# Side-chain substitutions in a nanobody against a Streptomyces short subunit dehydrogenase

A helical surface rich in alanine and glycine offers a binder little to grip, and charged residues among them need partners if they are to be taken out of water. Such a site, on a short subunit dehydrogenase from an unclassified Streptomyces, faced the nanobody studied here. All structures and binding effects described were predicted by computation, not measured.

The target sequence, possibly a single domain of the protein: MTATTTDRRVIVVTGVSSGFGSLAAGALAAAGHTVYAGMRATADRNAPRVAELAALAAADGVDVRGIEMDVQDQVSVDAAIDRIVAERGRLDAVVHNAGHMTLGPAEAFTPEQLAALYDVNVLSTQRVNRAALPHLRRRCRSGAPLGLPGPSRRETNRS

The starting nanobody: QVQLVESGGGLVQAGGSLRLSCAASGIIDDILRMGWYRQAPGKERELVAGIYLVNGRAYYADSVKGRFTISRDNAKNTVYLQMNSLKPEDTAVYYCAALRGLSPSPAYWGQGTQVTVSS

Backbone model:
């Protein structure tokens, strides 16, 4: 007896131009959520991809769209999160998918290659979390808070 | 690599029914959707129906809505197309297809199965 509209969430998936991100975004959209597919260069080389997503969303009857988001660039991340909140009034979840796995022996990577892997695979989640958390906390605080003592920020945000 | 094997085509009278099956094998972990396309002589291949493997959400070409039903059995990695109230205009080679993620076009195709609807 759960109303379907109360289960719909606004979700951003980072790095959707890769295969796994596209699978994650698609599965969430199929479940009825509003999905923002984060990718780079949406006004340039990926503009056709944004248009293709819009056409696919209409044809399949799902709510998925592209959004400019370079997880290596805090300004880009901030702008994307701000746009989602401006368009939908909420952000319910972030799926961290942006990243790059390079197979090979560890000694085959230069320090610069290792730094780039760390940046896109590790630091990116911190950039997105720092931008998203105020809105996730606002969402939690707008519920019916209970005056519960919280040992963590997550429990505190639910009050 | 994904291999798609169709079955169930044949000759049927107008108003009749057929059920197509498509079994998928190989490395299918990046396949989000499967479906059927068809190609009549002298025409381009067109979407008939598709299904999201994760939850069974289906979508259809307007020309088949209400007559065709797509479904899945994930345990067998198999997708079915139940075709009811068949018309001579449904005569075509029917192709199973598999699509990676949110790609707009299929990555893999079956060999096709002929469906012929006689009046």
């Amino acid at each position: 007896m759960t109303a379907t509209t109360t289960d719909r969430r606004v979700i951003v998936v980072t790095g959707v131009s890769s295969g796994f991100g596209s699978l994650a975004a698609g599965a969430l959209a199929a479940a009825g959520h509003t999905v923002y597919a984060g990718m780079r260069a949406t006004a340039d080389r990926n503009a056709p991809r944004v248009a293709e997503l819009a056409a696919l969303a209409a044809a399949d009857g799902v709510d998925v769209r592209g959004i400019e988001m370079d997880v290596q660039d805090q300004v880009s991340v901030d702008a994307a999160i701000d746009r989602i909140v401006a368009e939908r009034g909420r952000l319910d979840a972030v799926v961290h998918n942006a990243g790059h796995m390079t197979l090979g022996p560890a000694e085959a990577f230069t320090p610069e290659q290792l730094a780039a892997l760390y940046d896109v695979n590790v630091l990116s989640t911190q950039r997105v979390n720092r931008a998203a958390l105020p809105h996730l906390r606002r969402r939690c605080r707008s519920g019916a808070p209970l005056g519960l003592p919280g040992p963590s920020r997550r429990e505190t945000n639910r009050s | 690599q994904v291999q798609l094997v169709e079955s169930g085509g044949g000759l049927v009278q107008a108003g009749g029914s057929l059920r197509l099956s498509c079994a998928a094998s190989g490395i299918i972990d990046d396949i989000l959707r499967m479906g059927w396309y068809r190609q009549a002589p002298g025409k381009e291949r067109e979407l008939v129906a598709g299904i999201y493997l994760v939850n069974g959400r289906a979508y259809y070409a307007d020309s088949v809505k209400g007559r065709f039903t797509i479904s899945r059995d994930n345990a067998k990695n198999t997708v079915y197309l139940q075709m009811n109230s068949l018309k001579p205009e449904d005569t075509a080679v029917y192709y199973c297809a598999a699509l990676r993620g949110l790609s707009p076009s299929p990555a893999y195709w079956g060999q096709g199965t002929q469906v012929t609807v006689s009046s």

Numbering is sequential along each chain and follows no antibody scheme. In the starting model, the binder's CDR1 and CDR2 loops covered the target helix from Leu23 to Ala30 and the region around Asp60, while CDR3 reached between that helix and the one bearing Glu52, Leu53 and Leu56.

## Step 1: Ile28Leu/Ser103Arg

Predicted affinity rose with Ile28Leu/Ser103Arg, which became the working design. Binder position 28 had no steady target contact before or after, and Arg103, like the serine, only grazed target Arg49 and Leu56. Elsewhere, binder Arg33 gained packing against target Leu56, and binder Leu102 settled against target Ser22 while losing a backbone hydrogen bond to Arg49. The benefit may have been indirect, and neither substitution could be credited alone.

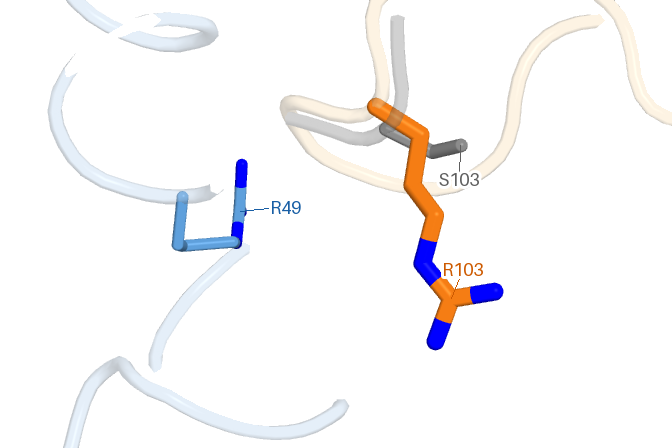
Ser103Arg near target Arg49, with the old side chain in gray, the new one in orange and the target in blue. The close-ups each come from a single predicted structure, whose polar contacts are dashed; the text counts only contacts that most of the models share.

## Step 2: Tyr52Lys

Tyr52Lys came out far behind in the prediction. The binder's CDR2 tyrosine had rested on target Ala30, Asp60 and Val62 and hydrogen-bonded to Asp60, whereas the variant could not be placed reliably. Lysine could in principle pair with aspartate, but its flexible chain probably could not replace a flat ring holding a hydroxyl in position.

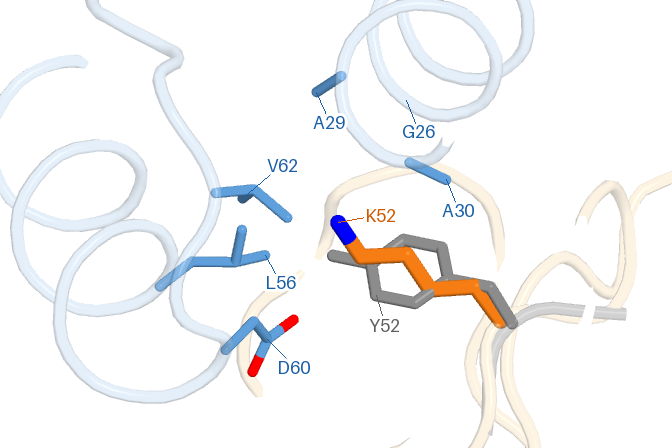
Tyr52Lys laid onto the earlier pose, near target Ala30, Asp60 and Val62.

## Step 3: Tyr52Leu/Pro104Arg

Tyr52Leu/Pro104Arg was predicted to be very harmful, and no dependable complex emerged. Leucine lacked the hydroxyl that had bonded to target Asp60, while arginine replaced a CDR3 proline that had lain against target Glu52. Loss of the tyrosine was a plausible cause, given the previous step, but the two effects were not separated.

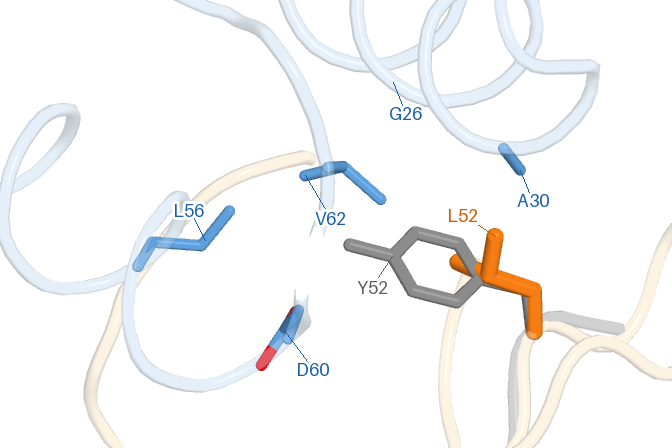
Tyr52Leu superimposed on the earlier pose, with target Ala30, Asp60 and Val62.

## Step 4: Pro104Leu

With Pro104Leu, predicted affinity rose sharply, and the substitution joined the working design. Proline had touched only target Glu52; leucine packed against Glu52, Ala55 and Leu56 and made a backbone hydrogen bond to Glu52. Binder Arg103 now lay against target Arg49 and Glu52, and binder Leu102 recovered its backbone bond to Arg49. Leucine probably helped both by adding nonpolar surface and by supplying the amide hydrogen that proline lacks.

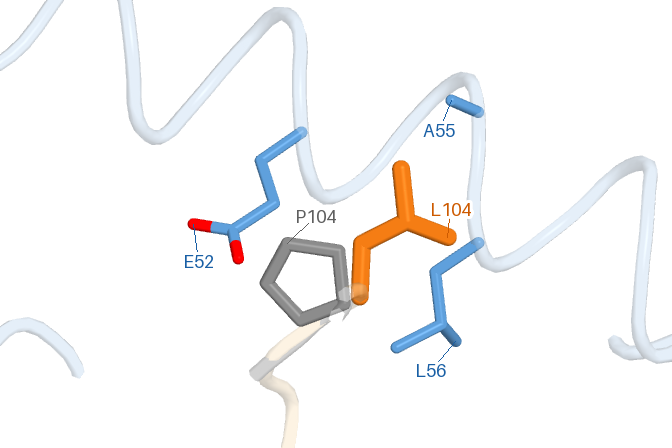
Pro104Leu beside target Glu52, Ala55 and Leu56.

## Step 5: Arg103Phe/Leu104Tyr

Arg103Phe/Leu104Tyr was expected to hurt badly. Phenylalanine reached more of the target, including Val16, Ser22 and Leu53, but gave up arginine's salt bridge to Glu52. Tyrosine kept the backbone bond but none of leucine's packing. Farther away, target Asp60 exchanged its salt bridge with binder Arg33 for one with binder Arg57, and CDR2 lost packing on target Ala27 and Val62. Together, the rings may have shifted the whole binder.

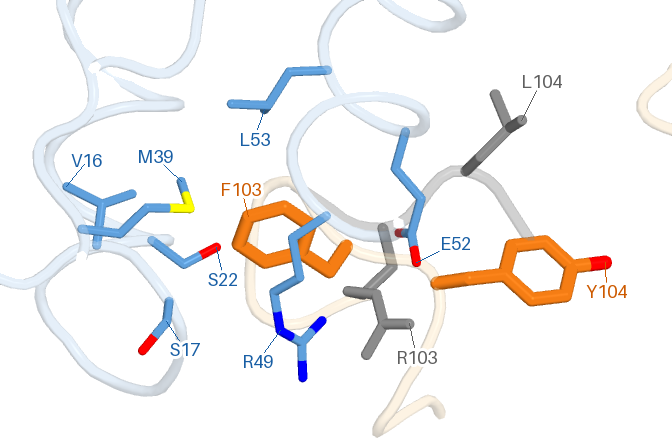
Arg103Phe/Leu104Tyr with target Val16, Ser22, Arg49, Glu52 and Leu53.

## Step 6: Leu102Ile

Predicted affinity fell with Leu102Ile. The binder's leucine had bridged the helices, contacting target Ser22, Ala25, Gly26, Leu53 and Leu56. Isoleucine lost Gly26, Leu56 and the backbone bond to Arg49, and binder Leu32 parted from target Leu23. Since these isomers are similarly hydrophobic, shape was the likely cause: isoleucine branches closer to the backbone.

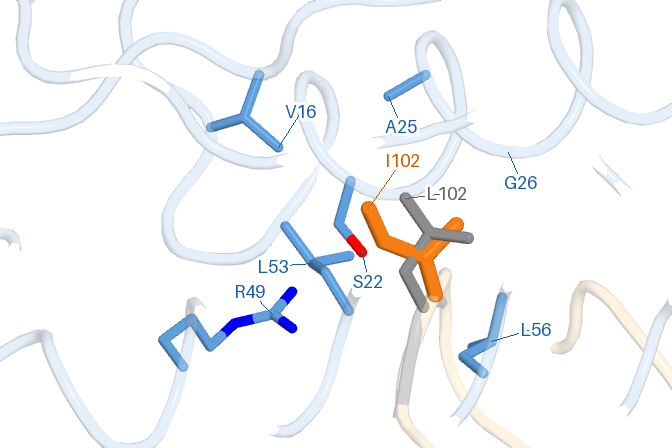
Leu102Ile among target Ser22, Ala25, Gly26, Arg49, Leu53 and Leu56.

## Step 7: Asp30Glu/Leu102Lys

The prediction put Asp30Glu/Leu102Lys far behind the working design and gave no trustworthy arrangement of the chains. Binder Asp30 had merely brushed target Leu23, and glutamate preserved its charge. Suspicion therefore fell on the lysine, which brought a charge to a largely nonpolar niche, although it was not tested alone.

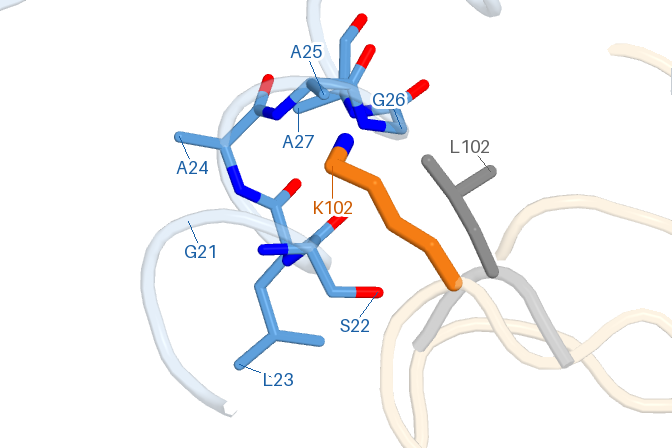
Leu102Lys laid onto the earlier pose, along target residues Gly21 to Ala27.

## Step 8: Arg57Met/Leu102Ser

Arg57Met/Leu102Ser brought a steep fall in predicted affinity, leaving the binder's position uncertain. Methionine could not reproduce the hydrogen bond from binder Arg57 to the backbone of target Gly61, and serine was presumably too small and polar to span the helices. This step alone could not apportion the loss.

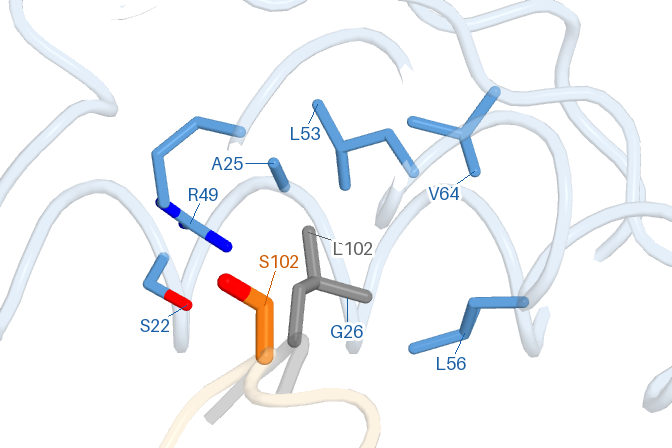
Leu102Ser overlaid on the earlier pose, amid target Ser22, Ala25, Gly26, Leu53 and Leu56.

## Step 9: Arg57Met

Arg57Met alone was predicted to be harmless, but offered no gain and was not kept. Methionine stayed against target Ala30 while losing the Gly61 bond and the Val62 contact, and binder Tyr52 also left Val62. Those interactions thus appeared dispensable, which pointed to Leu102Ser as the source of the preceding loss.

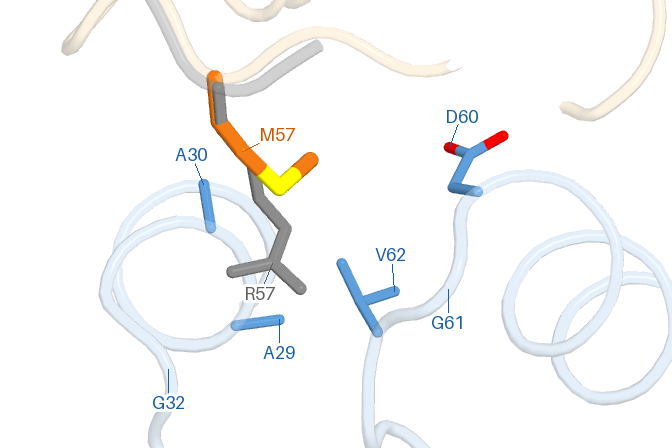
Arg57Met near target Ala30, Gly61 and Val62.

## Step 10: Asp29Thr/Ser105Thr

Asp29Thr/Ser105Thr came out about level in the prediction, and the working design stood. Before and after, binder position 29 only skimmed target Leu23, as position 105 did target Glu52. Both apparently lay too far out on the rim for these modest changes to matter.

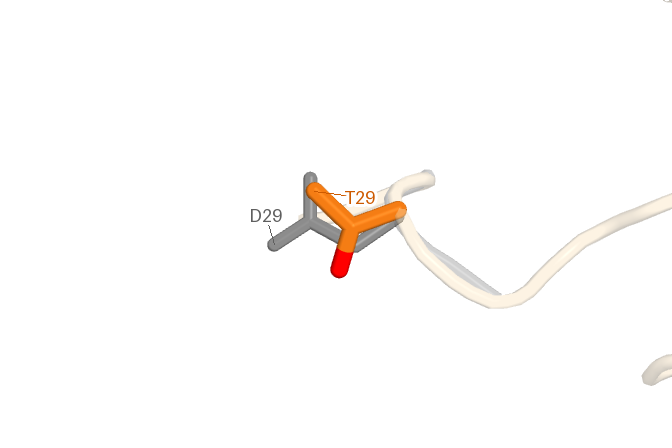
Asp29Thr, with no target residue close enough to be drawn.

## Step 11: Arg33Asn

Predicted affinity fell sharply with Arg33Asn, and no reliable complex was obtained. The binder's CDR1 arginine had leaned on target Leu56 and formed a salt bridge with Asp60. Short, neutral asparagine probably left that carboxylate without a positive partner within reach.

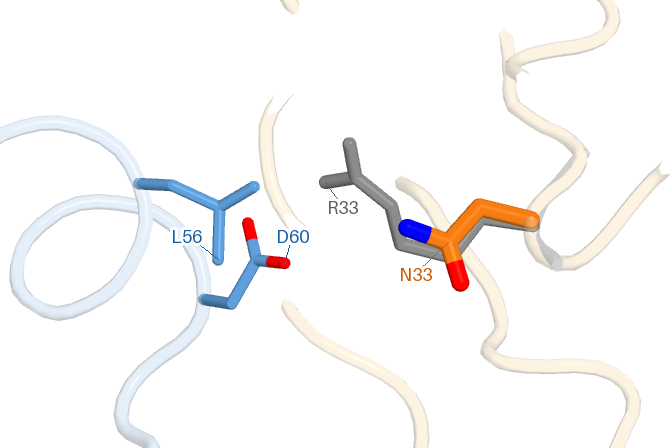
Arg33Asn placed on the earlier pose, with target Leu56 and Asp60.

## Step 12: Arg33Lys/Leu102Tyr

Arg33Lys/Leu102Tyr was predicted to be severely harmful, and its contacts could not be assigned with confidence. Lysine retained the charge that had faced target Asp60, whereas tyrosine required room for a polar-tipped ring where leucine had fitted between the helices. The tyrosine seemed the likelier cause, though either could have contributed.

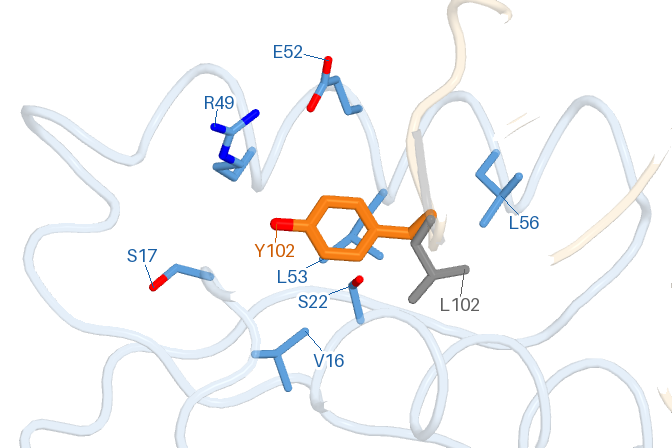
Leu102Tyr with target Val16, Ser22, Arg49, Leu53 and Leu56.

## Step 13: Arg33Lys/Tyr59Ile

Arg33Lys/Tyr59Ile was expected neither to help nor to hurt, and was not carried forward. Lysine kept the salt bridge to target Asp60 but lost contact with Leu56. Isoleucine packed against Asp60 as the tyrosine had, while binder Tyr52 lost target Val62. Charge therefore seemed the main requirement at binder position 33, strengthening the case against Leu102Tyr in the previous step.

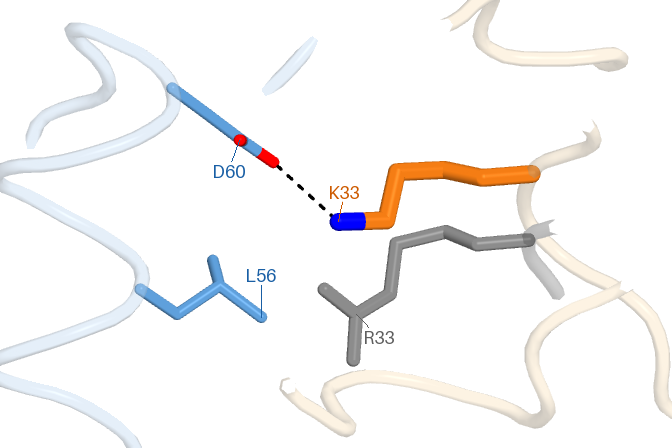
Arg33Lys beside target Leu56 and Asp60.

## Step 14: Leu102Trp

Leu102Trp finished far behind in the prediction, without a credible binding geometry. The indole was hydrophobic but probably too bulky for the space that leucine had occupied between target Ala25 and Gly26 on one side and Leu53 and Leu56 on the other.

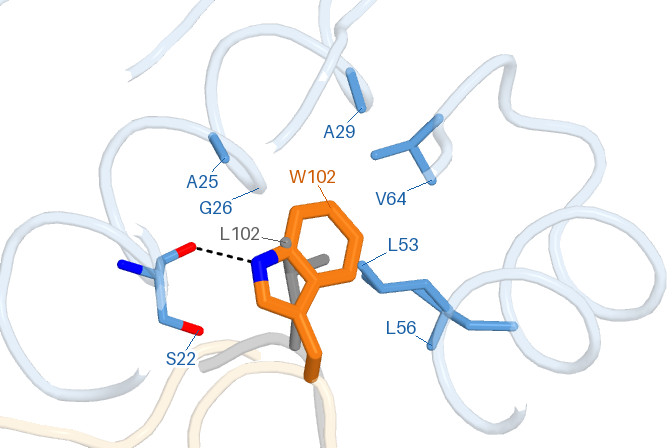
Leu102Trp among target Ala25, Gly26, Ala29, Leu53, Leu56 and Val64.

## Step 15: Arg57Glu

A large drop in predicted affinity followed Arg57Glu, and the binder could not be positioned with confidence. Arginine had lain on target Ala30 and Val62 and bonded to the Gly61 backbone. Because neutral methionine was tolerated, the likely problem was the new negative charge near target Asp60 and neighbouring backbone carbonyls.

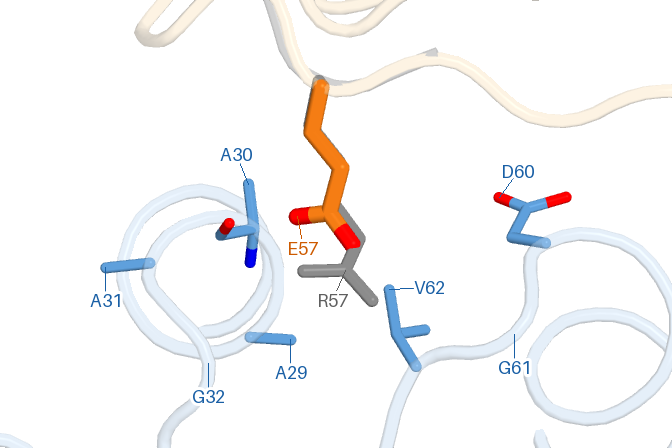
Arg57Glu laid onto the earlier pose, near target Ala30, Asp60, Gly61 and Val62.

## Step 16: Leu102Asp

Leu102Asp was expected to hurt greatly, and it yielded no convincing complex. Aspartate branches at the same carbon as leucine, but removing its carboxylate from water to lie against target Ala25, Leu53 and Leu56 was probably too costly, even with Arg49 nearby.

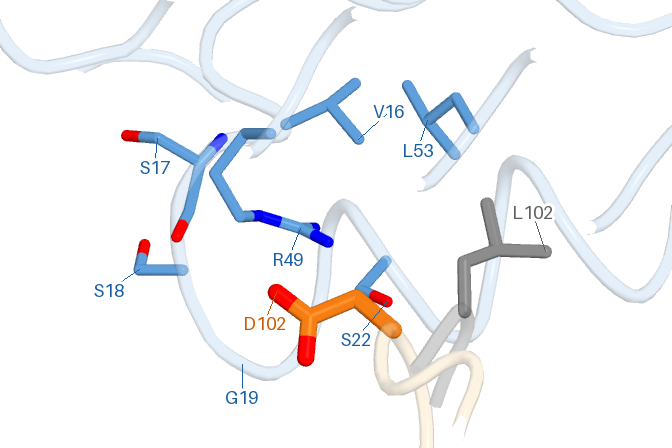
Leu102Asp superimposed on the earlier pose, near target Val16, Ser22, Arg49 and Leu53.

## Step 17: Arg57Tyr

Arg57Tyr was predicted to be strongly harmful. Tyrosine nevertheless preserved the contacts with target Ala30, Gly61 and Val62, adding packing against Met1 and a hydrogen bond to the Asp60 backbone. Binder Tyr52 lost target Val62, but that had also happened in harmless variants. The contacts did not explain this result.

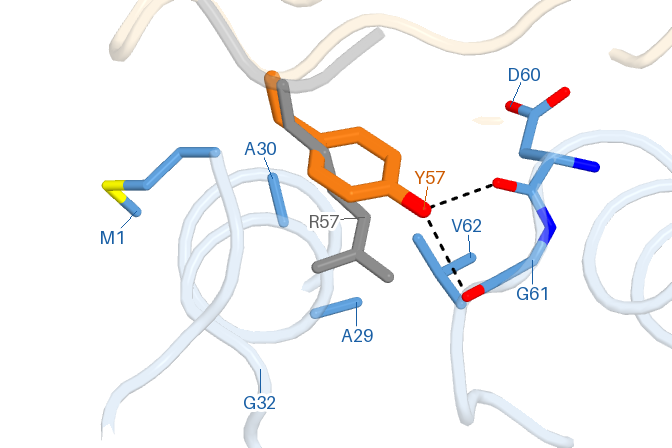
Arg57Tyr with target Met1, Ala30, Asp60, Gly61 and Val62.

## The final design: Ile28Leu/Ser103Arg/Pro104Leu

The best design overall carried the substitutions of steps 1 and 4. It came out far ahead of the starting nanobody in the prediction, with a confidently modelled interface.

Its sequence: QVQLVESGGGLVQAGGSLRLSCAASGILDDILRMGWYRQAPGKERELVAGIYLVNGRAYYADSVKGRFTISRDNAKNTVYLQMNSLKPEDTAVYYCAALRGLRLSPAYWGQGTQVTVSS

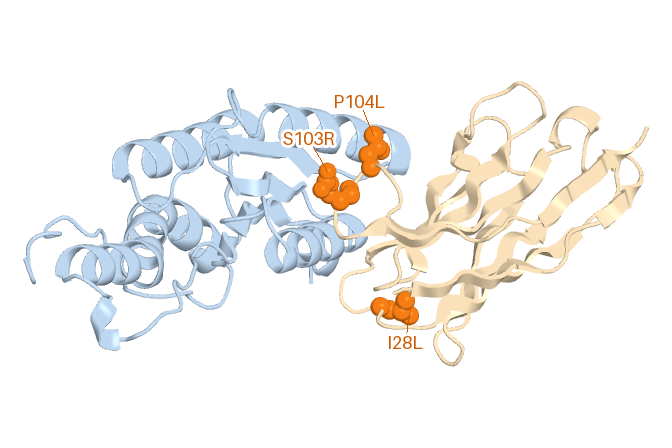
The final complex, with the target in pale blue, the binder in pale orange and the side chains that differ from the start as orange spheres.

The predictions favored a binder anchored in two places. Between the target helices, they called for leucine at binder position 102: isoleucine fell behind, and every variant with a small polar, charged or aromatic residue there fell far behind. At binder position 104 they preferred leucine to proline, with its side chain against target Ala55 and Leu56 and its backbone bonded to Glu52. Binder Arg103 paired with the same glutamate, although its contribution was never isolated.

Around target Asp60, the predictions favored tyrosine at binder position 52 and a long, positively charged side chain at 33, either arginine or lysine. Binder position 57 accepted arginine or methionine, while 29, 59 and 105 tolerated the substitutions tried. The changes to avoid, on these predictions, were replacing binder Leu102 or Tyr52, putting a short neutral residue at 33, placing glutamate or tyrosine at 57, and introducing aromatic rings at 103 and 104 together.